Biochemist: One residue stands out on this target, a phage virion morphogenesis protein from Alphaproteobacteria: a tryptophan in an exposed strand, beside a largely greasy groove between helices. The binder is a 91-residue minibinder.
Target sequence: MTEGDDLLRIEALATALLRNLDAPARRSMLRRVAKKVRASQRARIEAQRNPDGSGFAPRRKRPEPVRGNRAVHFLYPKDDPAPREVYMKSWTLDGPLMTGFDIKAGGIRSFHREQIGRWLPLDEGQENAGAGELRRKGHIRRKAMFRKLLSPSHLREGATDSEAWIGFVGQAARVGRIHQEGLVDKPAAKAKPVRYARRRLLGMTDADRTMVSEAFLAALVDGRK
Starting binder, our first parent sequence: KKKNGIFSFSINKDGFMLKINLKPFIEVFKQLIKFFKKLFKLSKKGNDESYKKAIEKFKKKFKKDLGIDDKFFDTMLEKFKKFLFEIFKKK

A model of the two together, with the target as the first chain:
Amino acid sequence: MTEGDDLLRIEALATALLRNLDAPARRSMLRRVAKKVRASQRARIEAQRNPDGSGFAPRRKRPEPVRGNRAVHFLYPKDDPAPREVYMKSWTLDGPLMTGFDIKAGGIRSFHREQIGRWLPLDEGQENAGAGELRRKGHIRRKAMFRKLLSPSHLREGATDSEAWIGFVGQAARVGRIHQEGLVDKPAAKAKPVRYARRRLLGMTDADRTMVSEAFLAALVDGRK
Amino acid sequence: KKKNGIFSFSINKDGFMLKINLKPFIEVFKQLIKFFKKLFKLSKKGNDESYKKAIEKFKKKFKKDLGIDDKFFDTMLEKFKKFLFEIFKKK
Repeated sequence: MTEGDDLLRIEALATALLRNLDAPARRSMLRRVAKKVRASQRARIEAQRNPDGSGFAPRRKRPEPVRGNRAVHFLYPKDDPAPREVYMKSWTLDGPLMTGFDIKAGGIRSFHREQIGRWLPLDEGQENAGAGELRRKGHIRRKAMFRKLLSPSHLREGATDSEAWIGFVGQAARVGRIHQEGLVDKPAAKAKPVRYARRRLLGMTDADRTMVSEAFLAALVDGRK
Repeated sequence: KKKNGIFSFSINKDGFMLKINLKPFIEVFKQLIKFFKKLFKLSKKGNDESYKKAIEKFKKKFKKDLGIDDKFFDTMLEKFKKFLFEIFKKK
């Protein structure tokens, strides 16, 4: 085979491959790419990871409830002319609420601390009454960040015959951008501005880049897939 | 700012989006065909160092001119070479 014949075959191949990548083929391929990349972004955000594999910066901790170390006995509520008697061997404080097993009521009850009336001494028989306990609980797992942003209404995709896109629209785009770049913003209308930690919601992983490269080449060589 | 790369971000009134652009890929493919013809001639002369240097210059040029990262280029080149081997293997 001569050198000129090899070069003609290469040029004929290139022309055929470019013809296979017509407007319908480009649009079809880019739609598939958009859907796959969107699914990859969603899965990665659900895993709470940046595109480089590092974890998202954590949220602020919530205070844990304080466990009581003594039984309590009191009248409730304080402004009632006939308040009822409350006795709990085991209880916790969570902000303004005292929660425990109310022996006289036979169940778990919560009481607002400011409405507790007269405190009563602990009776010997009440200590031996065989009450239930509010067991101490470990910290509660927090829900993953950005869960609501991952819905189809907020995280969208689309394509033309020349480009695919994946991203956030409307208010979700504002929220997404704040985290993506670690911007200063107000979490509520009357709150102080807060600098958000940088969390890369959108980005290409190495696997994503490989998948896109393979999809583009497959469209060239096959044309209809 | 710049829209010449395969992957870009768009921030505008319509949203915050990651974009995947096909036009830069088509340009890389066209230039790869031109350089493959050149590399084919170098390969026939049997100078492996000249061939390897040409590959690295080509790769560096694509990164500079079209914003193509190394992993995207390596994947494309590997798959394209396999495709060409299948074509030239048939007689």
The tryptophan is W165. How does the binder meet it?

Structural biologist: Binder strand 2 runs alongside the target strand holding W165. Binder F16, L18 and I20 make backbone hydrogen bonds with target F168, I166 and A164, while binder M17 packs against W165 itself. Helices 1 and 3 of the binder cover the target's helices. These structures are computed, and so are the outcomes: each effect comes from comparing how a prediction model scores the interfaces, not from a measurement.

Biochemist: Trial 1 combines K19E in strand 2, L22F at the start of helix 1 and M76R in helix 3. What happens?

Structural biologist: The set is predicted to be tolerated, with no clear change, so the parent sequence stays. K19 had a salt bridge with target E163, and E19 puts a like charge there instead. F22 keeps R26, M29 and F216, trading L30 for L21. M76 loses its backbone hydrogen bond to S213 and its packing on L217, and R76 finds no steady partner. Phenylalanine probably suits position 22 because it is still greasy; the contacts don't show what offsets the losses.

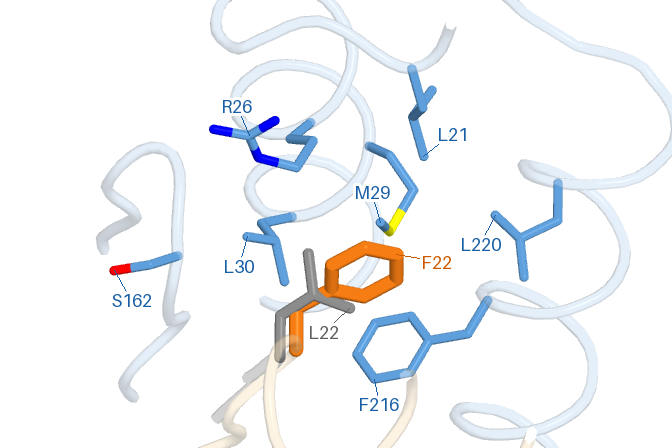
L22F, with the old side chain in gray, the new one in orange and target residues L21, R26, M29, L30, S162, F216 and L220 in blue. Each close-up shows one of several predicted models, with close polar atoms joined by dashes; the text goes by what most predictions agree on, which may be fewer bonds.

Biochemist: Trial 2 goes back to that parent sequence with G15N, F16M and N21R, all in strand 2.

Structural biologist: Predicted binding is essentially unchanged, and the edits are not carried forward. F16 packs on A173, G176, R177, Q180 and L202. M16 keeps all of these but R177, adds F168, and holds the strand's backbone hydrogen bond. Methionine is also large and nonpolar, which may be why it fits. Positions 15 and 21 sit at the margin, only grazing the target before and after.

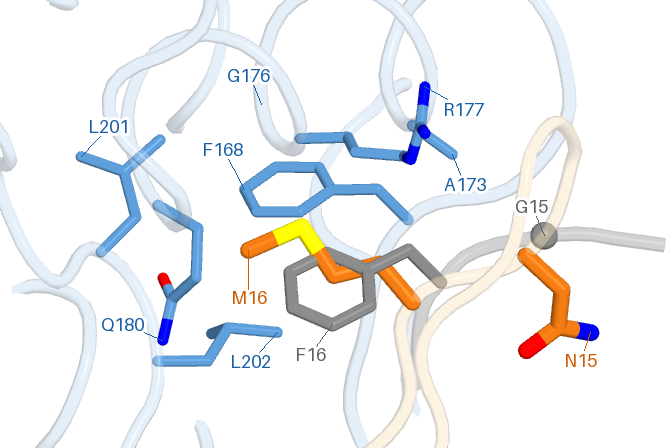
F16M and G15N, with target residues F168, A173, G176, R177, Q180, L201 and L202.

Biochemist: Trial 3 has F9M in strand 1, L18Y in strand 2 and F83R in helix 3. How does that combination do?

Structural biologist: It is expected to bind about as well as the parent sequence, which remains in place. M9 has a looser hold on L202 than F9 had. Y18 keeps G203 and M204 and adds L202. F83 packed on L13, L17 and V221; R83 keeps only V221, but its side chain hydrogen-bonds to that residue's backbone and forms a salt bridge with D222. Those polar contacts may make up for the lost greasy ones.

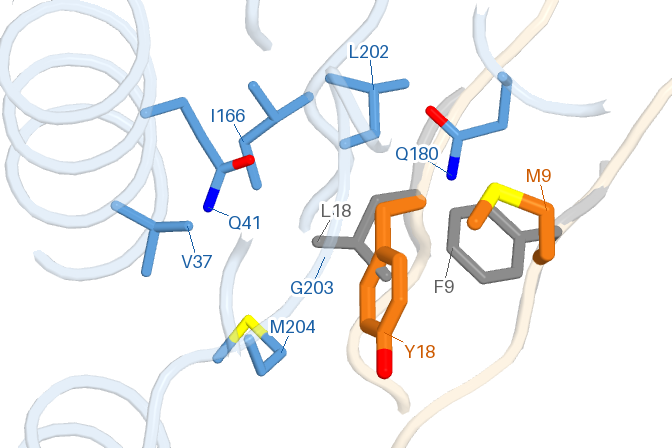
L18Y and F9M, with target residues V37, Q41, I166, Q180, L202, G203 and M204.

Biochemist: In trial 4 the edits are F25Y and K37R in helix 1, plus F83L in helix 3.

Structural biologist: The modelled interaction holds steady, neither clearly stronger nor weaker, and the parent sequence is kept. F25 packs on F216, L217 and L220. Y25 keeps F216, turns to V212 and S213, and hydrogen-bonds to S213. R37 still touches L7 but loses K37's packing and salt bridge with E11, while L83 retains only L17. Tyrosine is probably accepted because it stays aromatic and its hydroxyl has a polar partner.

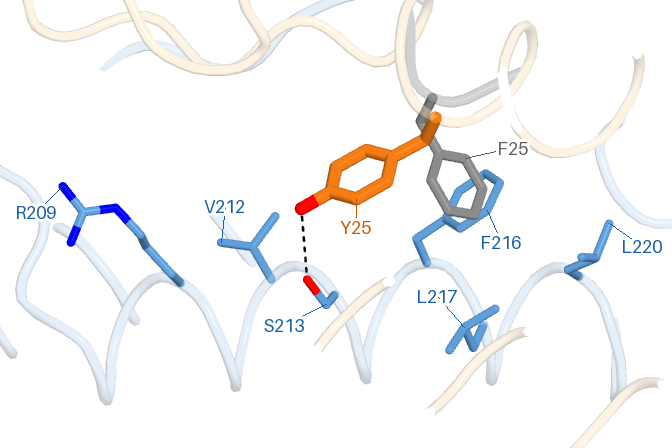
F25Y, with target residues R209, V212, S213, F216, L217 and L220.

Biochemist: Trial 5 is a single edit, G15K, in strand 2. Does a long charged side chain matter there?

Structural biologist: Not noticeably: it is predicted to be tolerated, and the parent sequence does not change. Both G15 and K15 only skim F168, V169 and A173. The likely reason is that position 15 lies at the rim, where a lysine can stay in water.

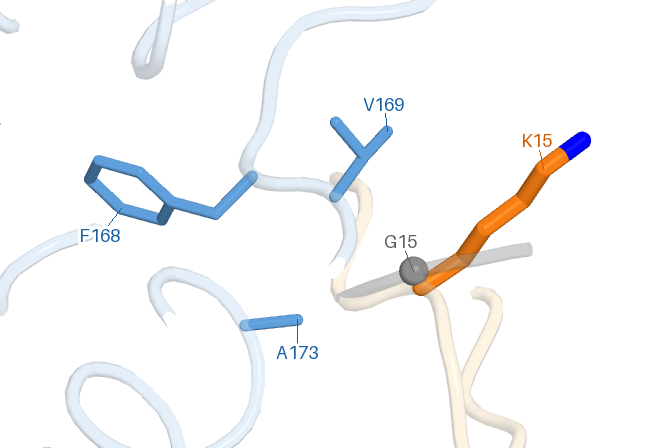
G15K, with target residues F168, V169 and A173.

Biochemist: Trial 6 tests L22M alone, at the start of helix 1.

Structural biologist: No clear difference is predicted, so L22 stays in the parent sequence. L22 packs on R26, M29, L30 and F216; M22 swaps L30 for L21 and keeps the rest, along with the backbone hydrogen bond to S162. One flexible, greasy side chain seems able to stand in for another here.

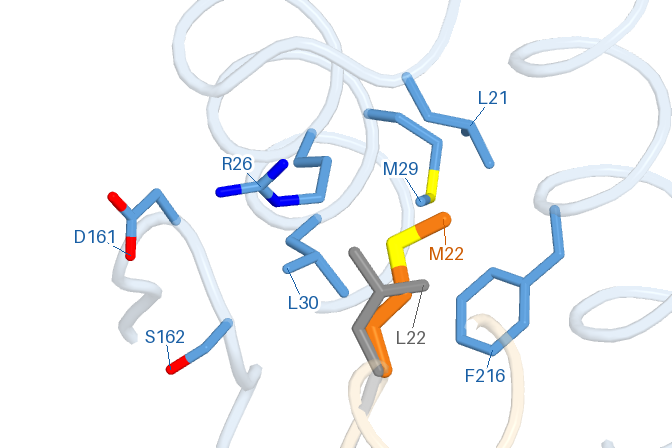
L22M, with target residues L21, R26, M29, L30, D161, S162 and F216.

Biochemist: Trial 7 takes D14S in the loop before strand 2, with K23P and K44H in helix 1.

Structural biologist: This set is also expected to be tolerated, and none of it is carried forward. S14 stays as peripheral as D14 was. P23 now packs on S162 and H44 on E3, where both lysines had only brushed the target. These new contacts are at the edge, which may be why they bring no visible gain.

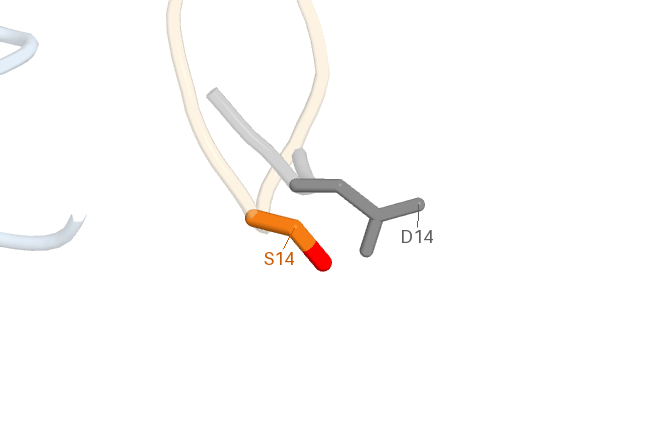
D14S, where no target residue is close enough to be drawn.

Biochemist: Trial 8 brings I11V in strand 1, D14K in the loop and L18A in strand 2, again on the starting sequence.

Structural biologist: Predicted binding becomes much stronger, and all three edits pass into the parent sequence. V11 still packs on R177, and K14 remains at the fringe. L18 had packed on G203 and M204; A18 touches L202 instead and keeps the backbone hydrogen bond with I166. Around it, F7 picks up G203 and I20 picks up M204. Perhaps the small alanine makes room for these neighbors, but the three edits came together, so none can claim the credit.

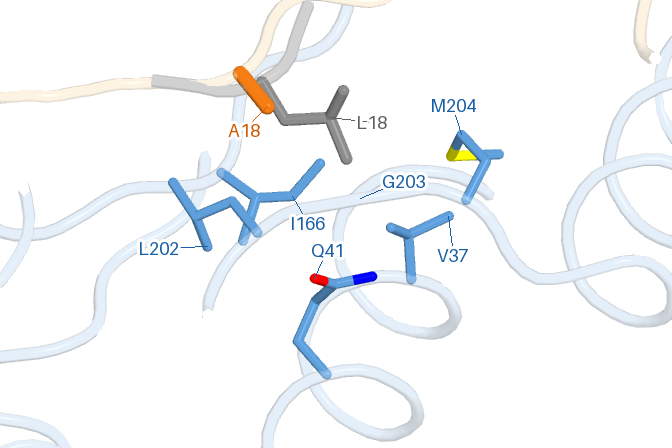
L18A, with target residues V37, Q41, I166, L202, G203 and M204.

Biochemist: So the parent sequence now has V11, K14 and A18. Trial 9 adds F16L and M17K in strand 2 and K79M in helix 3.

Structural biologist: The result is expected to be a weaker binder, so these edits are dropped. L16 loses F16's packing on A173 and R177. K17 keeps W165 but lets go of G167. M79 gains L217 at the cost of K79's salt bridge with E214. Lost aromatic bulk at 16 and lost charge pairing at 79 are both plausible causes, and the trial can't separate them.

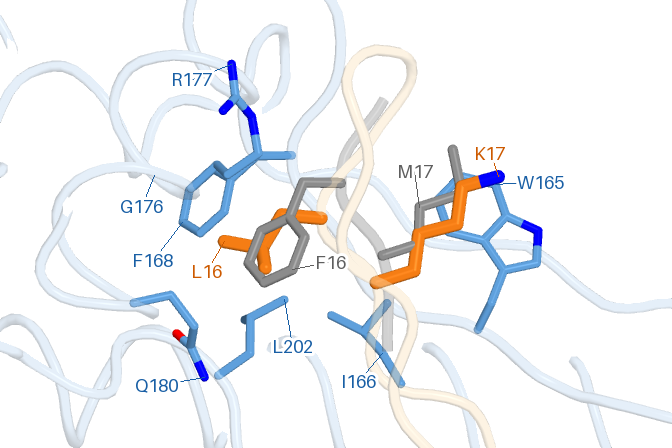
F16L and M17K, with target residues W165, I166, F168, G176, R177, Q180 and L202.

Biochemist: Trial 10 is F72W alone, in helix 3. What does the larger ring do?

Structural biologist: The modelled interaction gets plainly stronger, and W72 joins the parent sequence. F72 and W72 pack on the same three residues, M204, R209 and V212. The gain probably reflects the wider aromatic surface laid over them, since the list of partners at this position does not change.

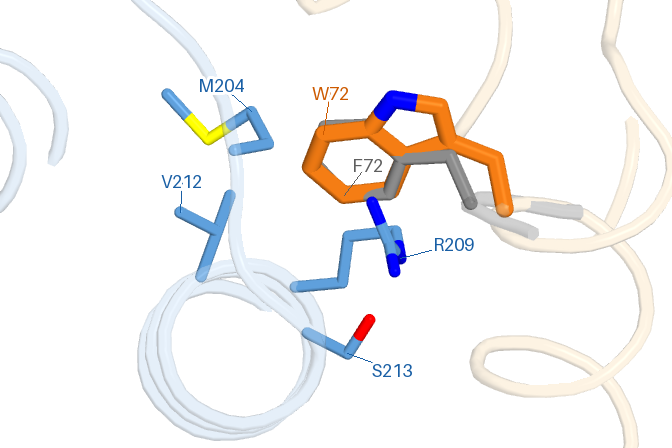
F72W, with target residues M204, R209, V212 and S213.

Biochemist: With W72 in place, trial 11 changes helix 2 through Y51M.

Structural biologist: That is predicted to make no real difference, and Y51 stays. Neither side chain has a steady contact with the target. Helix 2 sits away from the interface, which likely explains the indifference.

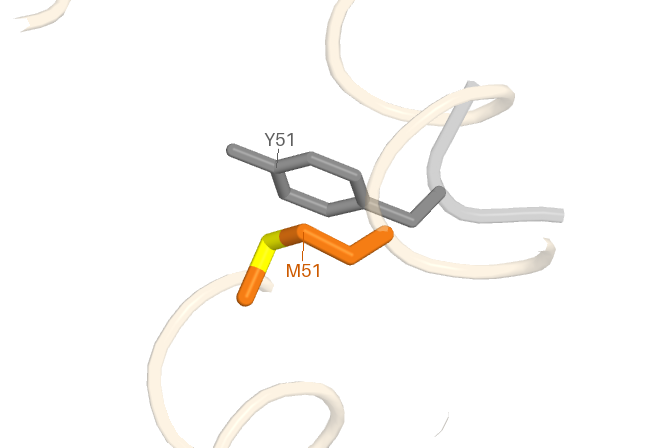
Y51M, where no target residue is close enough to be drawn.

Biochemist: Trial 12 puts F7Y in strand 1 together with F25M and I33T in helix 1.

Structural biologist: Predicted binding is far weaker, and the parent sequence stands. Y7 keeps M204 but exchanges G203 for R209 and V212. M25 loses S213 while holding V212 and F216. T33 keeps A14 but not E11. Threonine is smaller and more polar than isoleucine, a likely handicap among greasy helices, though the trial can't say which edit does the harm.

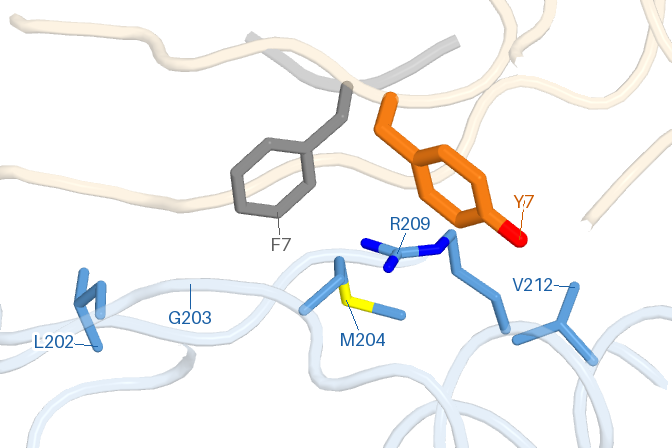
F7Y, with target residues L202, G203, M204, R209 and V212.

Biochemist: Trial 13 pairs two strand 2 edits, M17T and N21E, with K30G in helix 1.

Structural biologist: This combination is predicted to be strongly damaging and goes no further. T17 still reaches W165 and G167. E21 brings a negative charge close to E163, and G30 gives up K30's packing on L18. Like charges repel and glycine tends to loosen a helix, so either could contribute; no single edit is isolated.

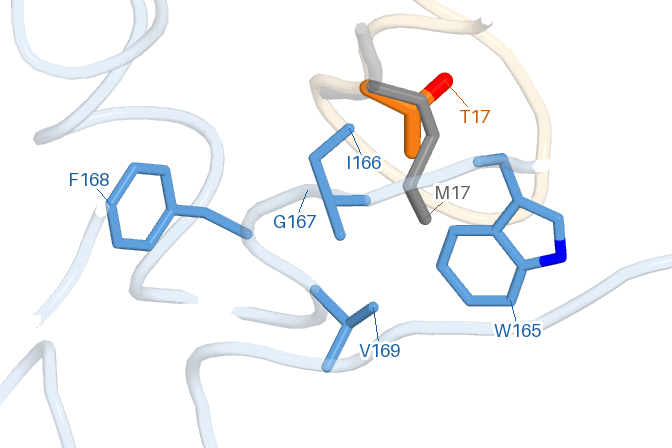
M17T, with target residues W165, I166, G167, F168 and V169.

Biochemist: Trial 14 is K90F, near the end of helix 3, where the lysine has no steady target contact.

Structural biologist: It is predicted to be tolerated, without a clear gain, so K90 remains. F90 does pack on I10, a new greasy contact. One extra contact at the end of the helix apparently counts for little.

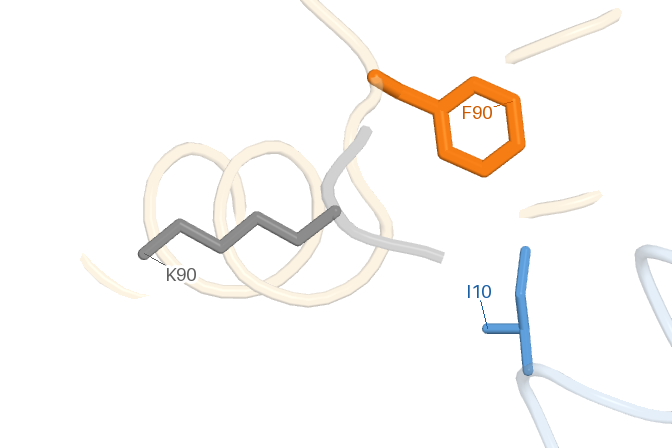
K90F, with the old binder laid onto the new pose and target residue I10.

Biochemist: Trial 15 combines F16M and A18Y in strand 2 with I33A in helix 1.

Structural biologist: The modelled interaction gets much weaker, and the parent sequence is retained. M16 keeps every contact of F16 and adds F168. Y18 adds G203 and M204 to L202, while F7 loses G203. A33 barely reaches I10 and A14, where I33 had packed on E11 and A14. Crowding by the bulky tyrosine and lost greasy surface at 33 are both possible reasons.

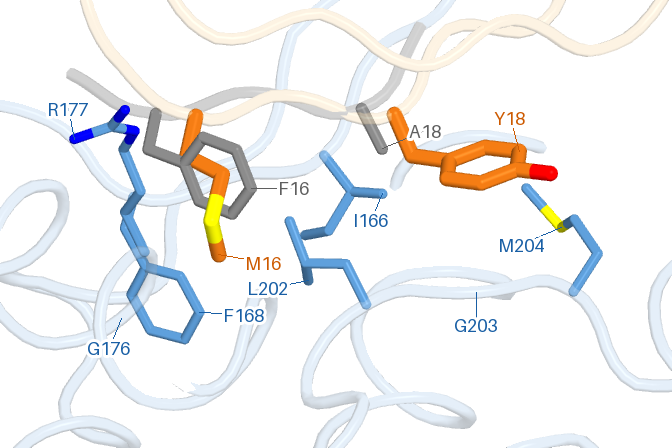
F16M and A18Y, with target residues I166, F168, G176, R177, L202, G203 and M204.

Biochemist: Trial 16 has F7Y and F9H in strand 1 and L22Y in helix 1. Three rings, all more polar or larger than before?

Structural biologist: Yes, and the set is expected to bind more weakly, so it is not adopted. Y7 keeps G203 and M204, and its side chain hydrogen-bonds to the backbone of G203. H9 only grazes Q180 and L202, on which F9 had packed. Y22 holds R26, M29, L30 and F216 and adds L21. The more polar histidine is perhaps the poorest match, but the edits are not tested apart.

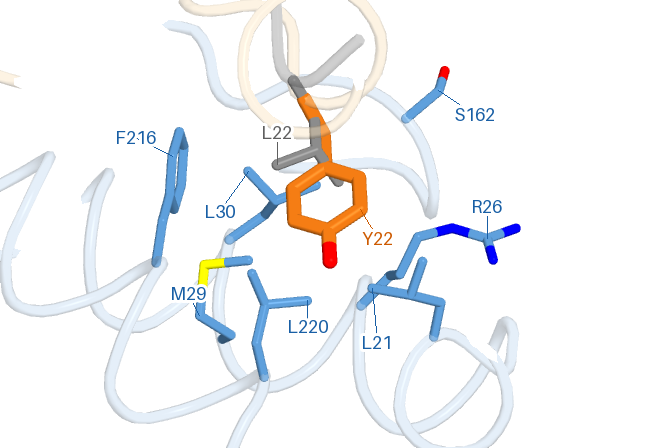
L22Y, with target residues L21, R26, M29, L30, S162, F216 and L220.

Biochemist: Trial 17 takes K14H in the loop, I20V in strand 2 and F88Y in helix 3.

Structural biologist: Predicted binding stays level, and the parent sequence is unaltered. V20 keeps the backbone hydrogen bond with A164 but loses I20's packing on M204 and V212. Y88 keeps D6 and I10 and adds L7, and H14 is as marginal as K14. Valine is still nonpolar, which may be enough at position 20.

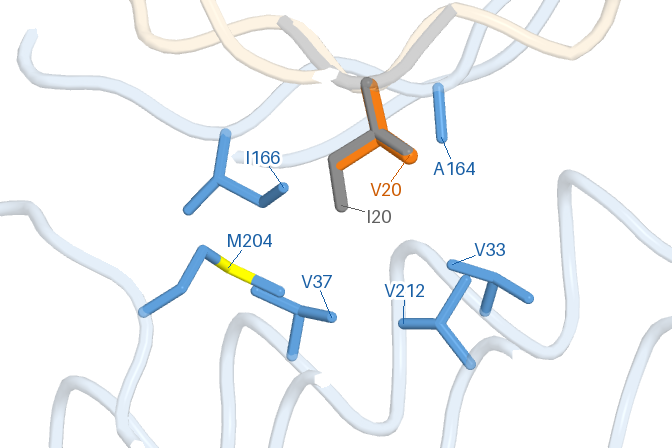
I20V, with target residues V33, V37, A164, I166, M204 and V212.

Biochemist: Trial 18 stays at that position, with I20N on its own.

Structural biologist: That is predicted to be severely damaging, and I20 is kept. The model no longer places the binder with any confidence, so there are no contacts to read for N20. I20 had packed on M204 and V212; a polar asparagine is likely a poor fit beside such greasy residues.

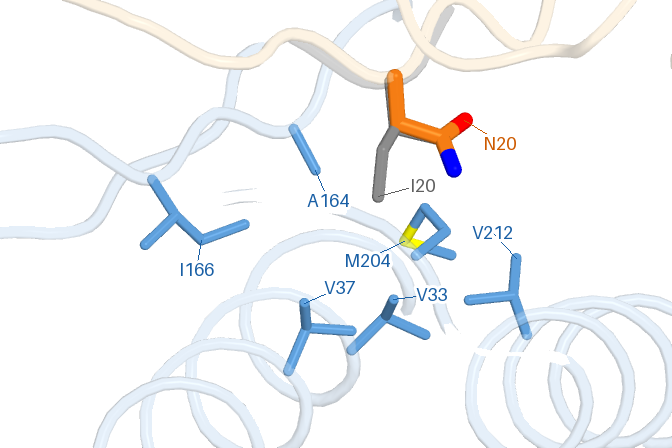
I20N, with target residues V33, V37, A164, I166, M204 and V212.

Biochemist: Which sequence is the overall best, then?

Structural biologist: The parent sequence as trial 10 left it: the starting binder with I11V, D14K, L18A and F72W. It is predicted to bind much more strongly than the start, and its modelled interface is confident.
Final binder: KKKNGIFSFSVNKKGFMAKINLKPFIEVFKQLIKFFKKLFKLSKKGNDESYKKAIEKFKKKFKKDLGIDDKWFDTMLEKFKKFLFEIFKKK

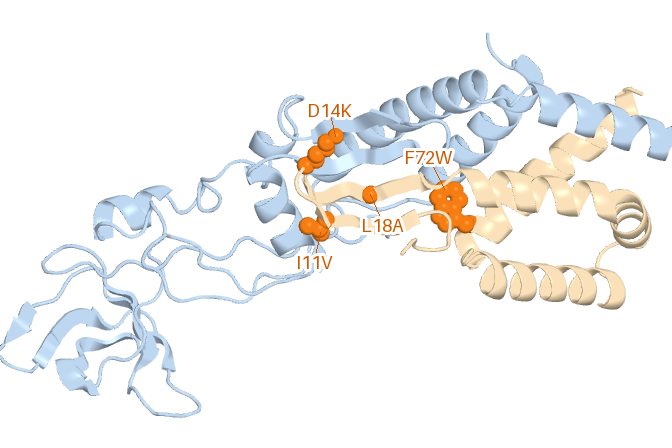
The whole final complex, with the target in pale blue, the binder in pale orange and the side chains that differ from the start as orange spheres.

Biochemist: What does this target want from a binder?

Structural biologist: The predictions favor a strand paired with the target's W165 strand and greasy helices beside it. Position 20 is the clearest case: it needs a nonpolar side chain against M204 and V212, where isoleucine serves, valine is tolerated in company, and asparagine alone is ruinous. Position 72 favors a broad aromatic, since tryptophan alone improves on phenylalanine over M204, R209 and V212.

Biochemist: And the positions tested only in company?

Structural biologist: They call for more caution. Alanine at 18 arrived with the largest predicted gain, but alongside two other edits; tyrosine there was tolerated once and later sat in a losing set. At 16, phenylalanine is the safe choice: methionine has a mixed record, and leucine appeared only in a weaker set. At 22, leucine and methionine both serve. At 33, keep isoleucine, since threonine and alanine each appeared in badly weakened sets.

Biochemist: What about charge and the rim?

Structural biologist: Keeping K79 opposite E214 is sensible, though unproven by itself. Avoiding negative charge near E163 is only a mild preference, because K19E was tolerated in its set. Positions 15, 51 and 90 accept change with little predicted effect, so effort is better spent on the greasy center. Above all, avoid placing polar side chains there, and don't count contacts as gains: F90 added one and predicted binding did not clearly improve.